The target, a HAD family phosphatase from Bacteroidota: MYRELYRPHLALIQGLGGFLRQADQSGVLMAIGSAATNFNIDFVLDNLDIRSYFNAIVGAEDVIESKPDPEVFLKGAGLLGVEPESCVVFEDVPKGAEAALNAGMSAIIVTTTHMEEEFANYPNVLFFISDYTDPRLAELF

The starting binder, a nanobody: EVQLVESGGGLVQTGDSLRLSCAASGSIESIFYMAWFRQAPGKQRELVARVYRSGSTDYADFAKVRFTISRDTAKQTVYLQMSSLRPEDTAVYYCAVGTLRGAYWGQGTQVTVSS

A model of the two together, with the target as the first chain:
Amino acid sequence: MYRELYRPHLALIQGLGGFLRQADQSGVLMAIGSAATNFNIDFVLDNLDIRSYFNAIVGAEDVIESKPDPEVFLKGAGLLGVEPESCVVFEDVPKGAEAALNAGMSAIIVTTTHMEEEFANYPNVLFFISDYTDPRLAELF
Amino acid sequence: EVQLVESGGGLVQTGDSLRLSCAASGSIESIFYMAWFRQAPGKQRELVARVYRSGSTDYADFAKVRFTISRDTAKQTVYLQMSSLRPEDTAVYYCAVGTLRGAYWGQGTQVTVSS
Repeated sequence: MYRELYRPHLALIQGLGGFLRQADQSGVLMAIGSAATNFNIDFVLDNLDIRSYFNAIVGAEDVIESKPDPEVFLKGAGLLGVEPESCVVFEDVPKGAEAALNAGMSAIIVTTTHMEEEFANYPNVLFFISDYTDPRLAELF
Repeated sequence: EVQLVESGGGLVQTGDSLRLSCAASGSIESIFYMAWFRQAPGKQRELVARVYRSGSTDYADFAKVRFTISRDTAKQTVYLQMSSLRPEDTAVYYCAVGTLRGAYWGQGTQVTVSS
């Protein structure tokens, strides 16, 4: 069973609701690992009505080190009670993909603001999606 | 748990062609990509080319014109056809596969391009 970590700005992308529902129905534990404050994370999750999908939230107040340090993702895995190598991180920035690599986690990149070639040298990146309707996501379950 | 066996490296002259191959075996889960990376002396390991399950490919800028990645899904084997080789292509070339449990790496095969 794979574990997933989300950032709050990724919550606005098409298909996220359906993906979160499928992951929840499959018994996948989910967490937020973000540089945003806990107030801003809570604001986004509540406005999108997706908070109940997440079993853990790790925001700026919960860590000492910023990405590419793996602390945010390792703390998330710890709160979920899972091994880092069982985790998949959804990220949209190179420092996030690097943080996932440093945590021993696989990554899937959402191509919102960065080009695919910016992630070319991170071997933990499995593939790229433009939104959460991508059919390859079903292979995670 | 996954084993990768690279072959095809060697010493060649500037302008030559060379074909690398890498066979995957063992406890293979769902493979999302197969790829070639390289590491030149004193440099960091860098992507050369990658082929995804869909058949889509990525190439580093230096490889886009001169190298071709392909795979045989029945044999779980990836190939790198290298053409117009230059001394700066001298490196250890590593086969990699991406899985949900992480990347698996081969031992590397040396490619040396002499002037």

The site centers on target P123 through F128, a mostly hydrophobic loop flanked by strand residue S106 and helices bearing charged side chains. The nanobody meets it with all three CDR loops and part of its framework. Numbering runs sequentially along each chain, without an antibody scheme. All structures and binding outcomes here are computed rather than measured.

## S30G

Binder S30, in CDR1, has no steady contact with the target. If the S30G mutant were made, would it lose grip?

Prediction: Yes, its grip would loosen. The model finds no reliable placement for it. Contacts do not explain this, though glycine may make the loop too flexible. The starting design remains the incumbent, the best so far.

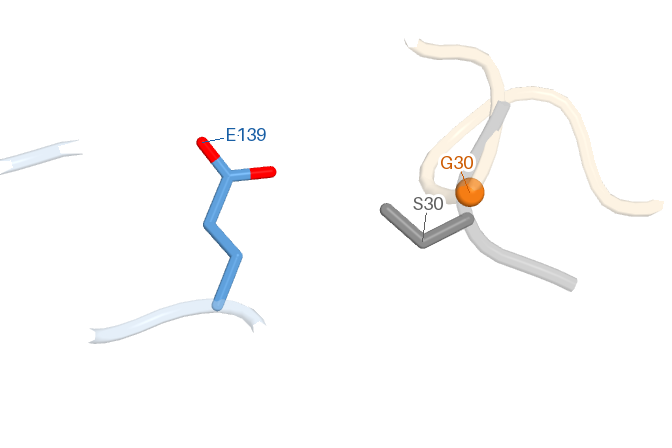
S30G near target E139, with the old side chain gray, the new one orange and target residues blue. These views use one predicted model apiece and draw its polar contacts as dashes; a bond that most other predictions lack is treated as absent in the text.

## F32L

Binder F32, also in CDR1, rests against target L126 and F127. Is F32L worth synthesizing if the goal is tighter binding?

Prediction: No, it probably binds far worse. No convincing complex emerges. Leucine is hydrophobic too, so this patch may need the breadth of an aromatic ring.

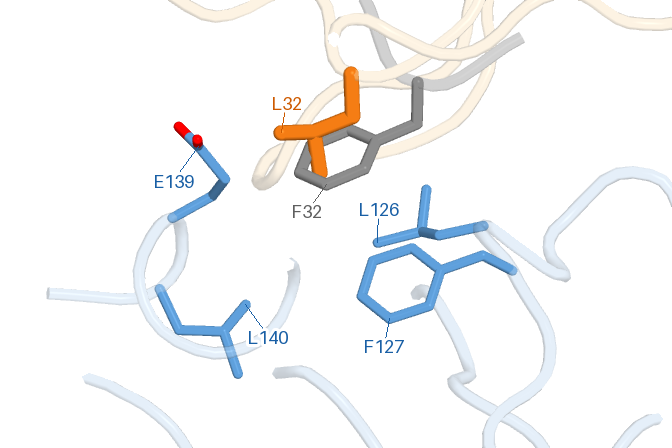
F32L beside target L126, F127, E139 and L140.

## F32Y/S54D

F32Y/S54D changes that same ring along with CDR2's S54, which has no regular partner. Does the pair improve binding?

Prediction: Yes. Y32 keeps the contacts with L126 and F127, while D54 forms a salt bridge with target R136. The charge pair is a plausible source of the gain, although the mutations arrive together. Both carry forward in the new incumbent.

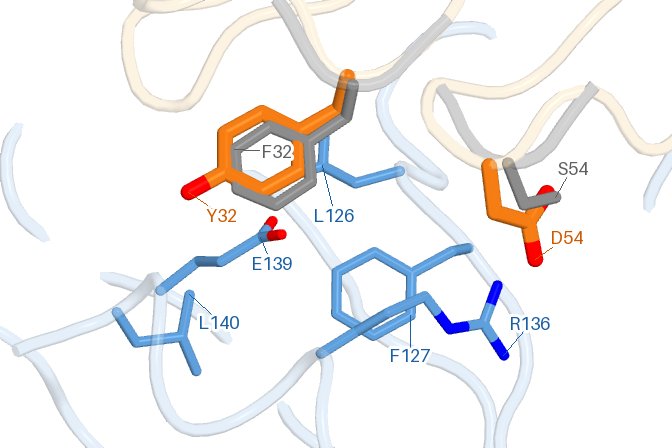
F32Y/S54D with target L126, F127, R136, E139 and L140.

## D54H/R101I

Binder D54 now pairs with R136, while R101 in CDR3 only brushes target E85, S86 and S106. Would D54H/R101I lose grip?

Prediction: Yes, its grip would loosen greatly. The mutant has no dependable binding arrangement. Losing the salt bridge may contribute, as may removing a positive charge near E85.

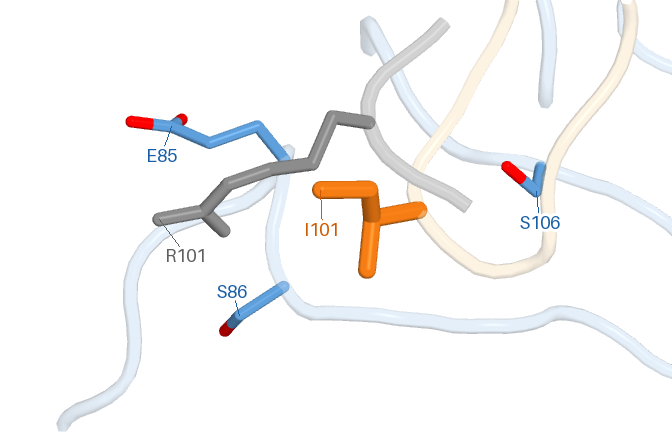
R101I beside target E85, S86 and S106.

## R101K

R101K keeps the positive charge at that lightly engaged position. Is it worth making for tighter binding?

Prediction: Probably not; binding looks unchanged. Lysine grazes the same target residues, suggesting that arginine's particular shape is dispensable. The incumbent keeps R101.

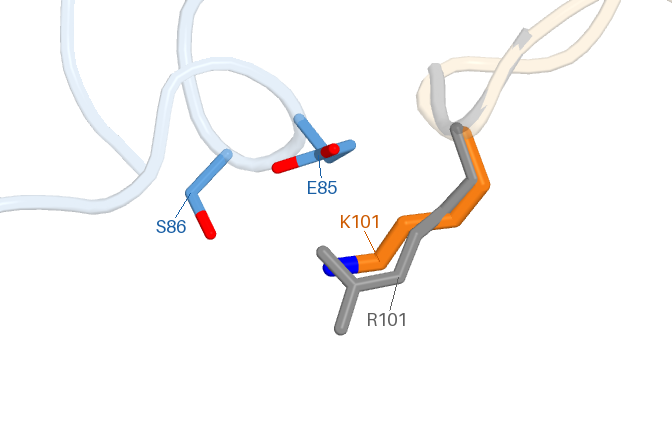
R101K near target E85 and S86.

## D54N

D54N replaces the binder's partner for R136 with a neutral side chain of similar size. Does it improve binding?

Prediction: No, it makes binding much worse. The model cannot place the mutant with confidence. Charge probably matters, but the starting design docks with neutral serine here, so the missing salt bridge is not the whole explanation.

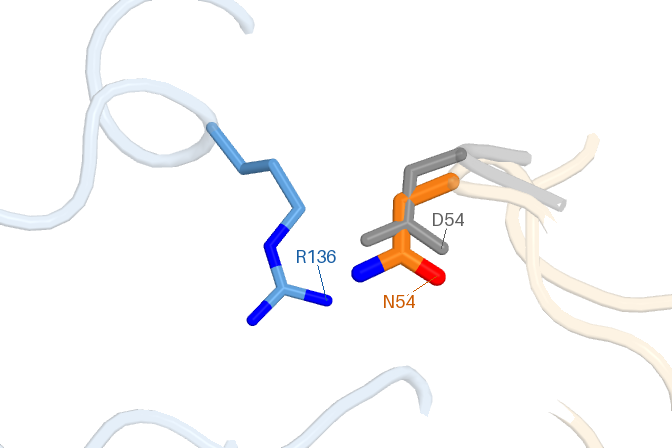
D54N beside target R136.

## Y33S/G98V

In CDR1, binder Y33 lies against target P123 and hydrogen-bonds to its backbone. In CDR3, G98 just reaches target L126. Would Y33S/G98V lose grip?

Prediction: Yes, by a wide margin. No clear docking arrangement survives. Serine probably cannot span tyrosine's reach, and valine may crowd the space that glycine leaves. Either could be responsible.

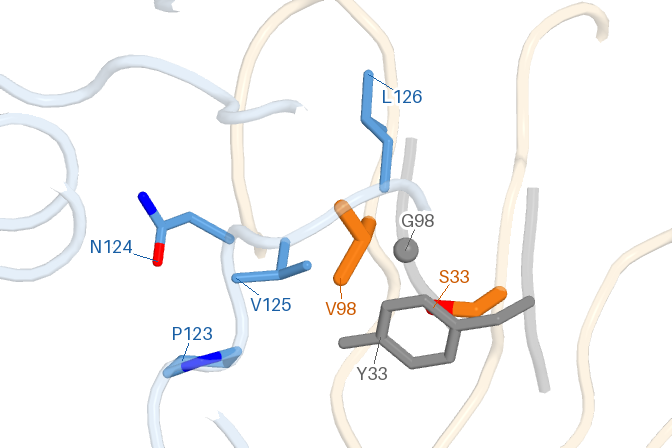
Y33S/G98V along target P123, N124, V125 and L126.

## A103V

Binder A103, in CDR3, makes glancing contact with target P123. Is A103V worth synthesizing for a tighter hold?

Prediction: Probably not; binding looks about the same. Valine does sit more fully against P123, but extra contact alone seems insufficient. Alanine stays.

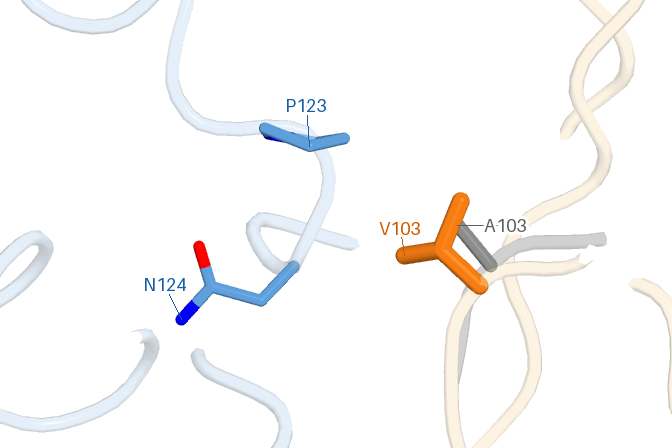
A103V beside target P123 and N124.

## D54S/D58W

In CDR2, binder D54 bridges to R136, while D58 sits near another negative charge, target E116. Does D54S/D58W improve binding?

Prediction: No, it makes binding worse. W58 leans on target E117 and A120, but S54 has no lasting contact. Losing the salt bridge may outweigh any benefit from tryptophan, whose own effect is not isolated.

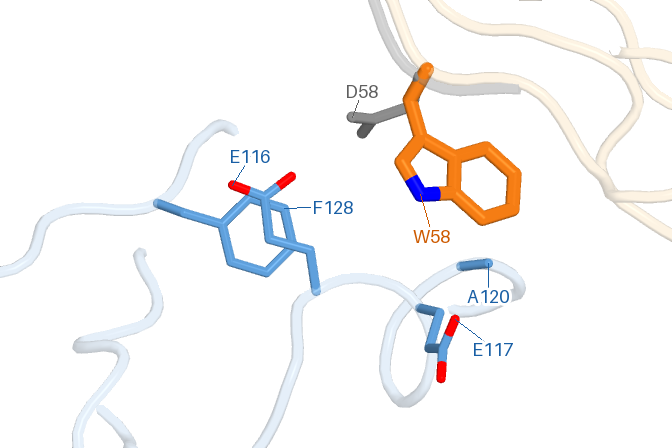
D58W with target E116, E117, A120 and F128.

## L100P

Binder L100, in CDR3, contacts target L126 and uses its backbone to hydrogen-bond with target S106. Would L100P lose grip?

Prediction: Yes, its grip would loosen sharply. P100 meets target E139 instead. Binder S30 gains a hydrogen bond to E139 and Y32 meets R136, but binder Y52 and R53 lose their packing against F127 and E139, respectively. Proline lacks a backbone NH and restricts loop shape, which may disrupt the S106 anchor and shift the interface.

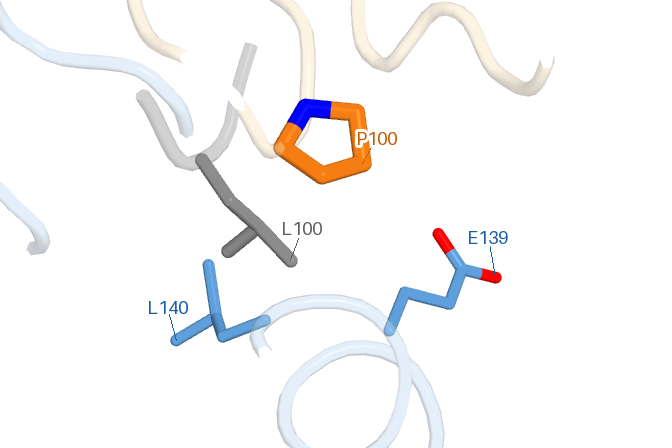
L100P near target E139 and L140, with the old binder overlaid on the new pose.

## R50M

Binder R50, in CDR2, lightly touches target A120, V125 and F128. Is R50M worth making for tighter binding?

Prediction: No, it probably binds worse. The nanobody docks differently, with M50 against target T133. Arginine's polar tip may help set the orientation despite its faint contacts.

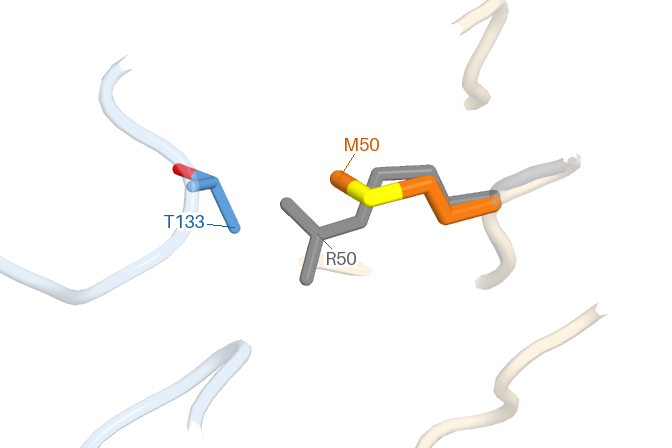
R50M near target T133, with the old binder overlaid on the new pose.

## R101L/A103M

Binder R101 skims E85, S86 and S106, and A103 skims P123. Does R101L/A103M improve binding?

Prediction: No, it makes binding far worse. The model yields no trustworthy complex. Both mutants with a hydrophobic residue at 101 fare badly, whereas lysine is tolerated. That hints at a preference for charge, but each carries a second mutation.

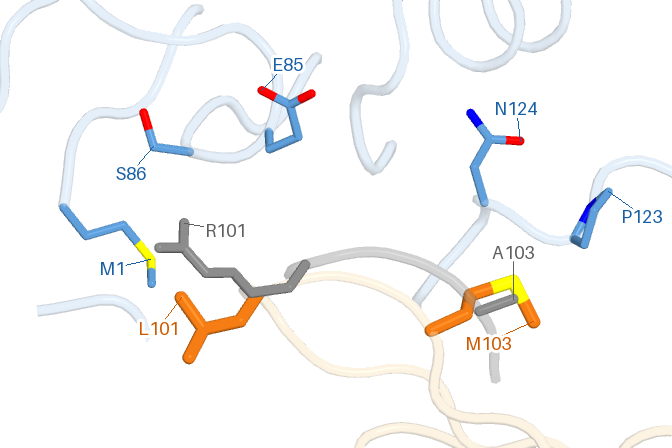
R101L/A103M with target E85, S86, P123 and N124.

## A103P

A103P puts a ring where the binder's alanine only grazes P123. Would this mutant lose grip?

Prediction: No, its grip would tighten. P103 nestles against target P123. Valine also makes that contact without a gain, so proline's shape or its stiffening of CDR3 is the likelier reason. A103P joins the incumbent.

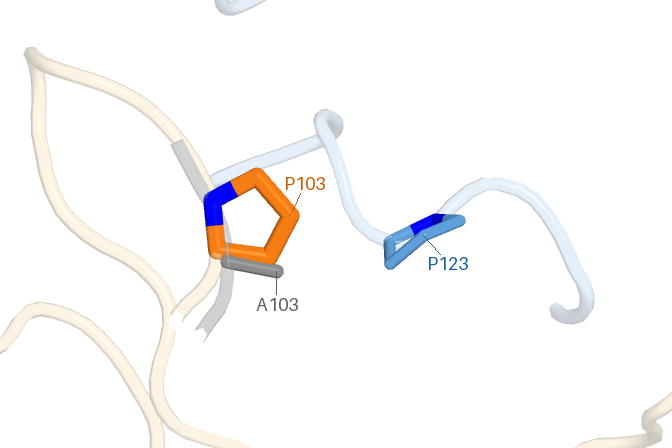
A103P beside target P123.

## Y33D/D58A

Binder Y33 hydrogen-bonds to the P123 backbone, and D58 still lies near E116. Is Y33D/D58A worth synthesizing for tighter binding?

Prediction: No, it probably binds much worse. D33 merely brushes V125, and A58 brushes A120. Binder R50 gains hydrogen bonds to the backbone of target A120 and Y122, but Y52 and R53 lose their packing against F127 and E139. Trading tyrosine for a short acid beside a hydrophobic loop is the suspected cause, though it is not tested alone.

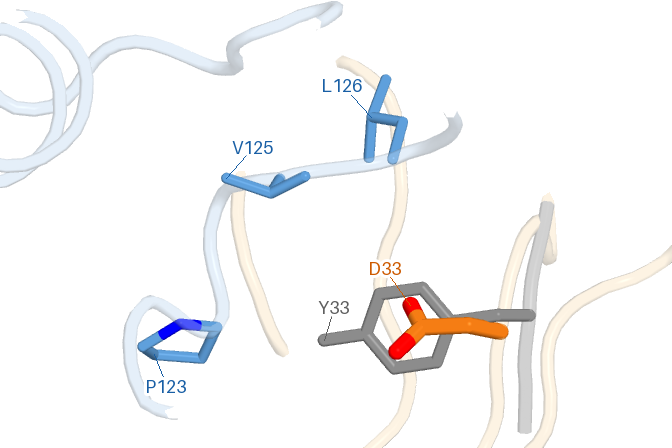
Y33D near target P123, V125 and L126.

## D58L

D58L replaces the binder's acid near target E116 with a hydrophobic side chain. Does it improve binding?

Prediction: Yes. L58 rests against target E117, and binder R50 now hydrogen-bonds to the backbone of A120, Y122 and V125. Removing the acid probably eases repulsion and may free R50 to face the target. The incumbent takes on D58L.

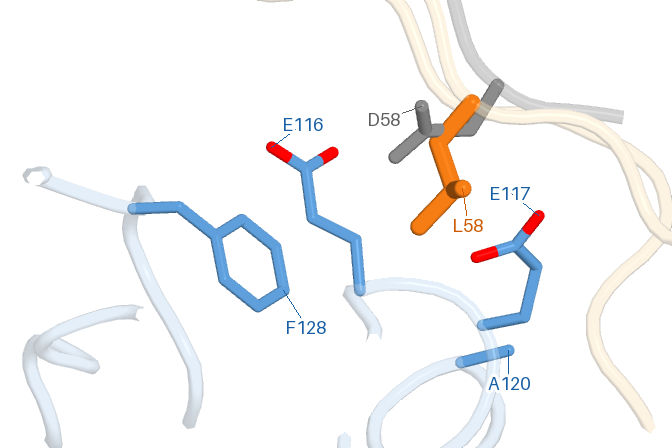
D58L with target E116, E117, A120 and F128.

## I28T

Binder I28, in CDR1, has no consistent target contact. Would I28T lose grip?

Prediction: No, its grip stays about the same. T28 also finds no partner, which probably explains the indifference, although binder Y52 loses its contact with F127. The mutation is not kept.

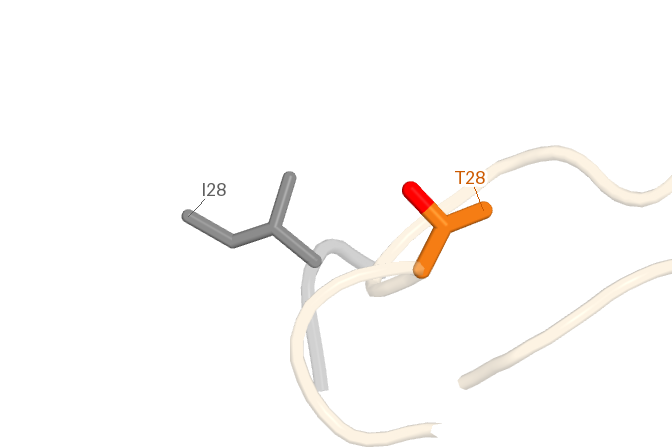
I28T, with the old binder overlaid on the new pose and no target residue close enough to draw.

## Y52L/R53Y

In CDR2, binder Y52 lies against target F127 and F128, while R53 runs alongside E139 and forms a salt bridge with it. Is Y52L/R53Y worth making for tighter binding?

Prediction: No, it probably binds far worse. L52 scarcely reaches L126 and F128. Y53 contacts R136 and E139 without a salt bridge, and R50 loses its hydrogen bonds to the target backbone. Lost aromatic packing and lost charge pairing may both contribute. The incumbent stands.

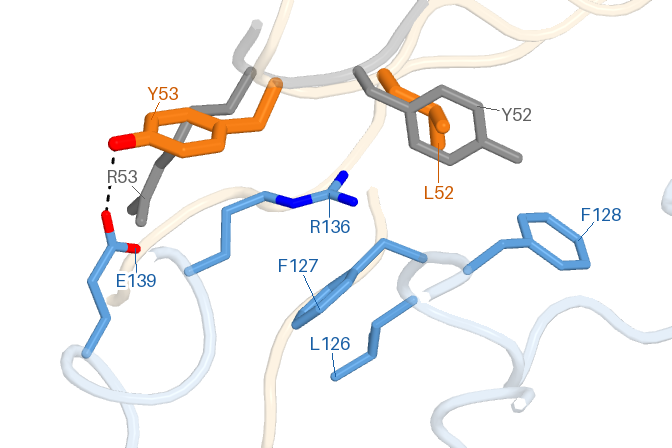
Y52L/R53Y with target L126, F127, F128, R136 and E139.

## What the target wants

The best design carries F32Y/S54D/D58L/A103P: EVQLVESGGGLVQTGDSLRLSCAASGSIESIYYMAWFRQAPGKQRELVARVYRDGSTLYADFAKVRFTISRDTAKQTVYLQMSSLRPEDTAVYYCAVGTLRGPYWGQGTQVTVSS

It is predicted to bind far better than the starting nanobody, and its interface is modeled with confidence.

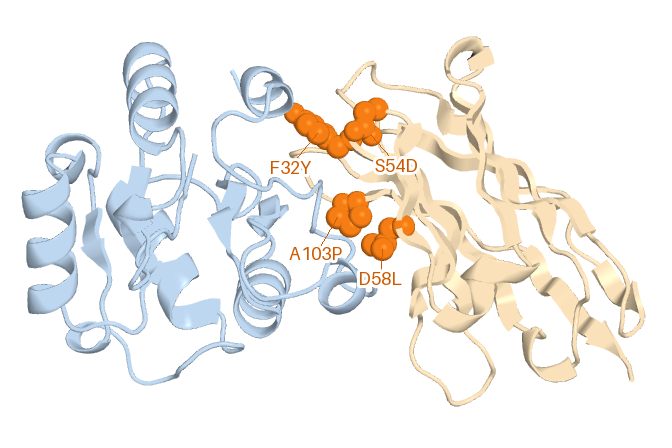
The final complex, with the target pale blue, the binder pale orange and the mutated side chains as orange spheres.

The predictions favor aromatic side chains over the target's hydrophobic loop: binder Y32 on L126, F127 and nearby L140, Y33 on P123 and L126, and Y52 on F127 and F128. Binder F37, P103 and W105 also surround target P123, while framework L47 holds A120 and N121.

Around that core, they favor matched charges, with binder D54 facing target R136 and binder R53 facing target E139. Near the acidic E116 and E117, leucine at binder position 58 does better than aspartate. Hydrogen bonds complete the modeled fit, from the R50 side chain to the target backbone and from the backbone of binder T99 and L100 to target S106. Either arginine or lysine serves at 101.

The predictions discourage shrinking the aromatics, neutralizing the salt bridges, or putting glycine at 30 or methionine at 50, although the evidence at 33, 52 and 53 comes only from paired mutations. Proline depends on its setting: it is favored at 103, beside target P123, and strongly disfavored at 100, where the binder's backbone engages the target.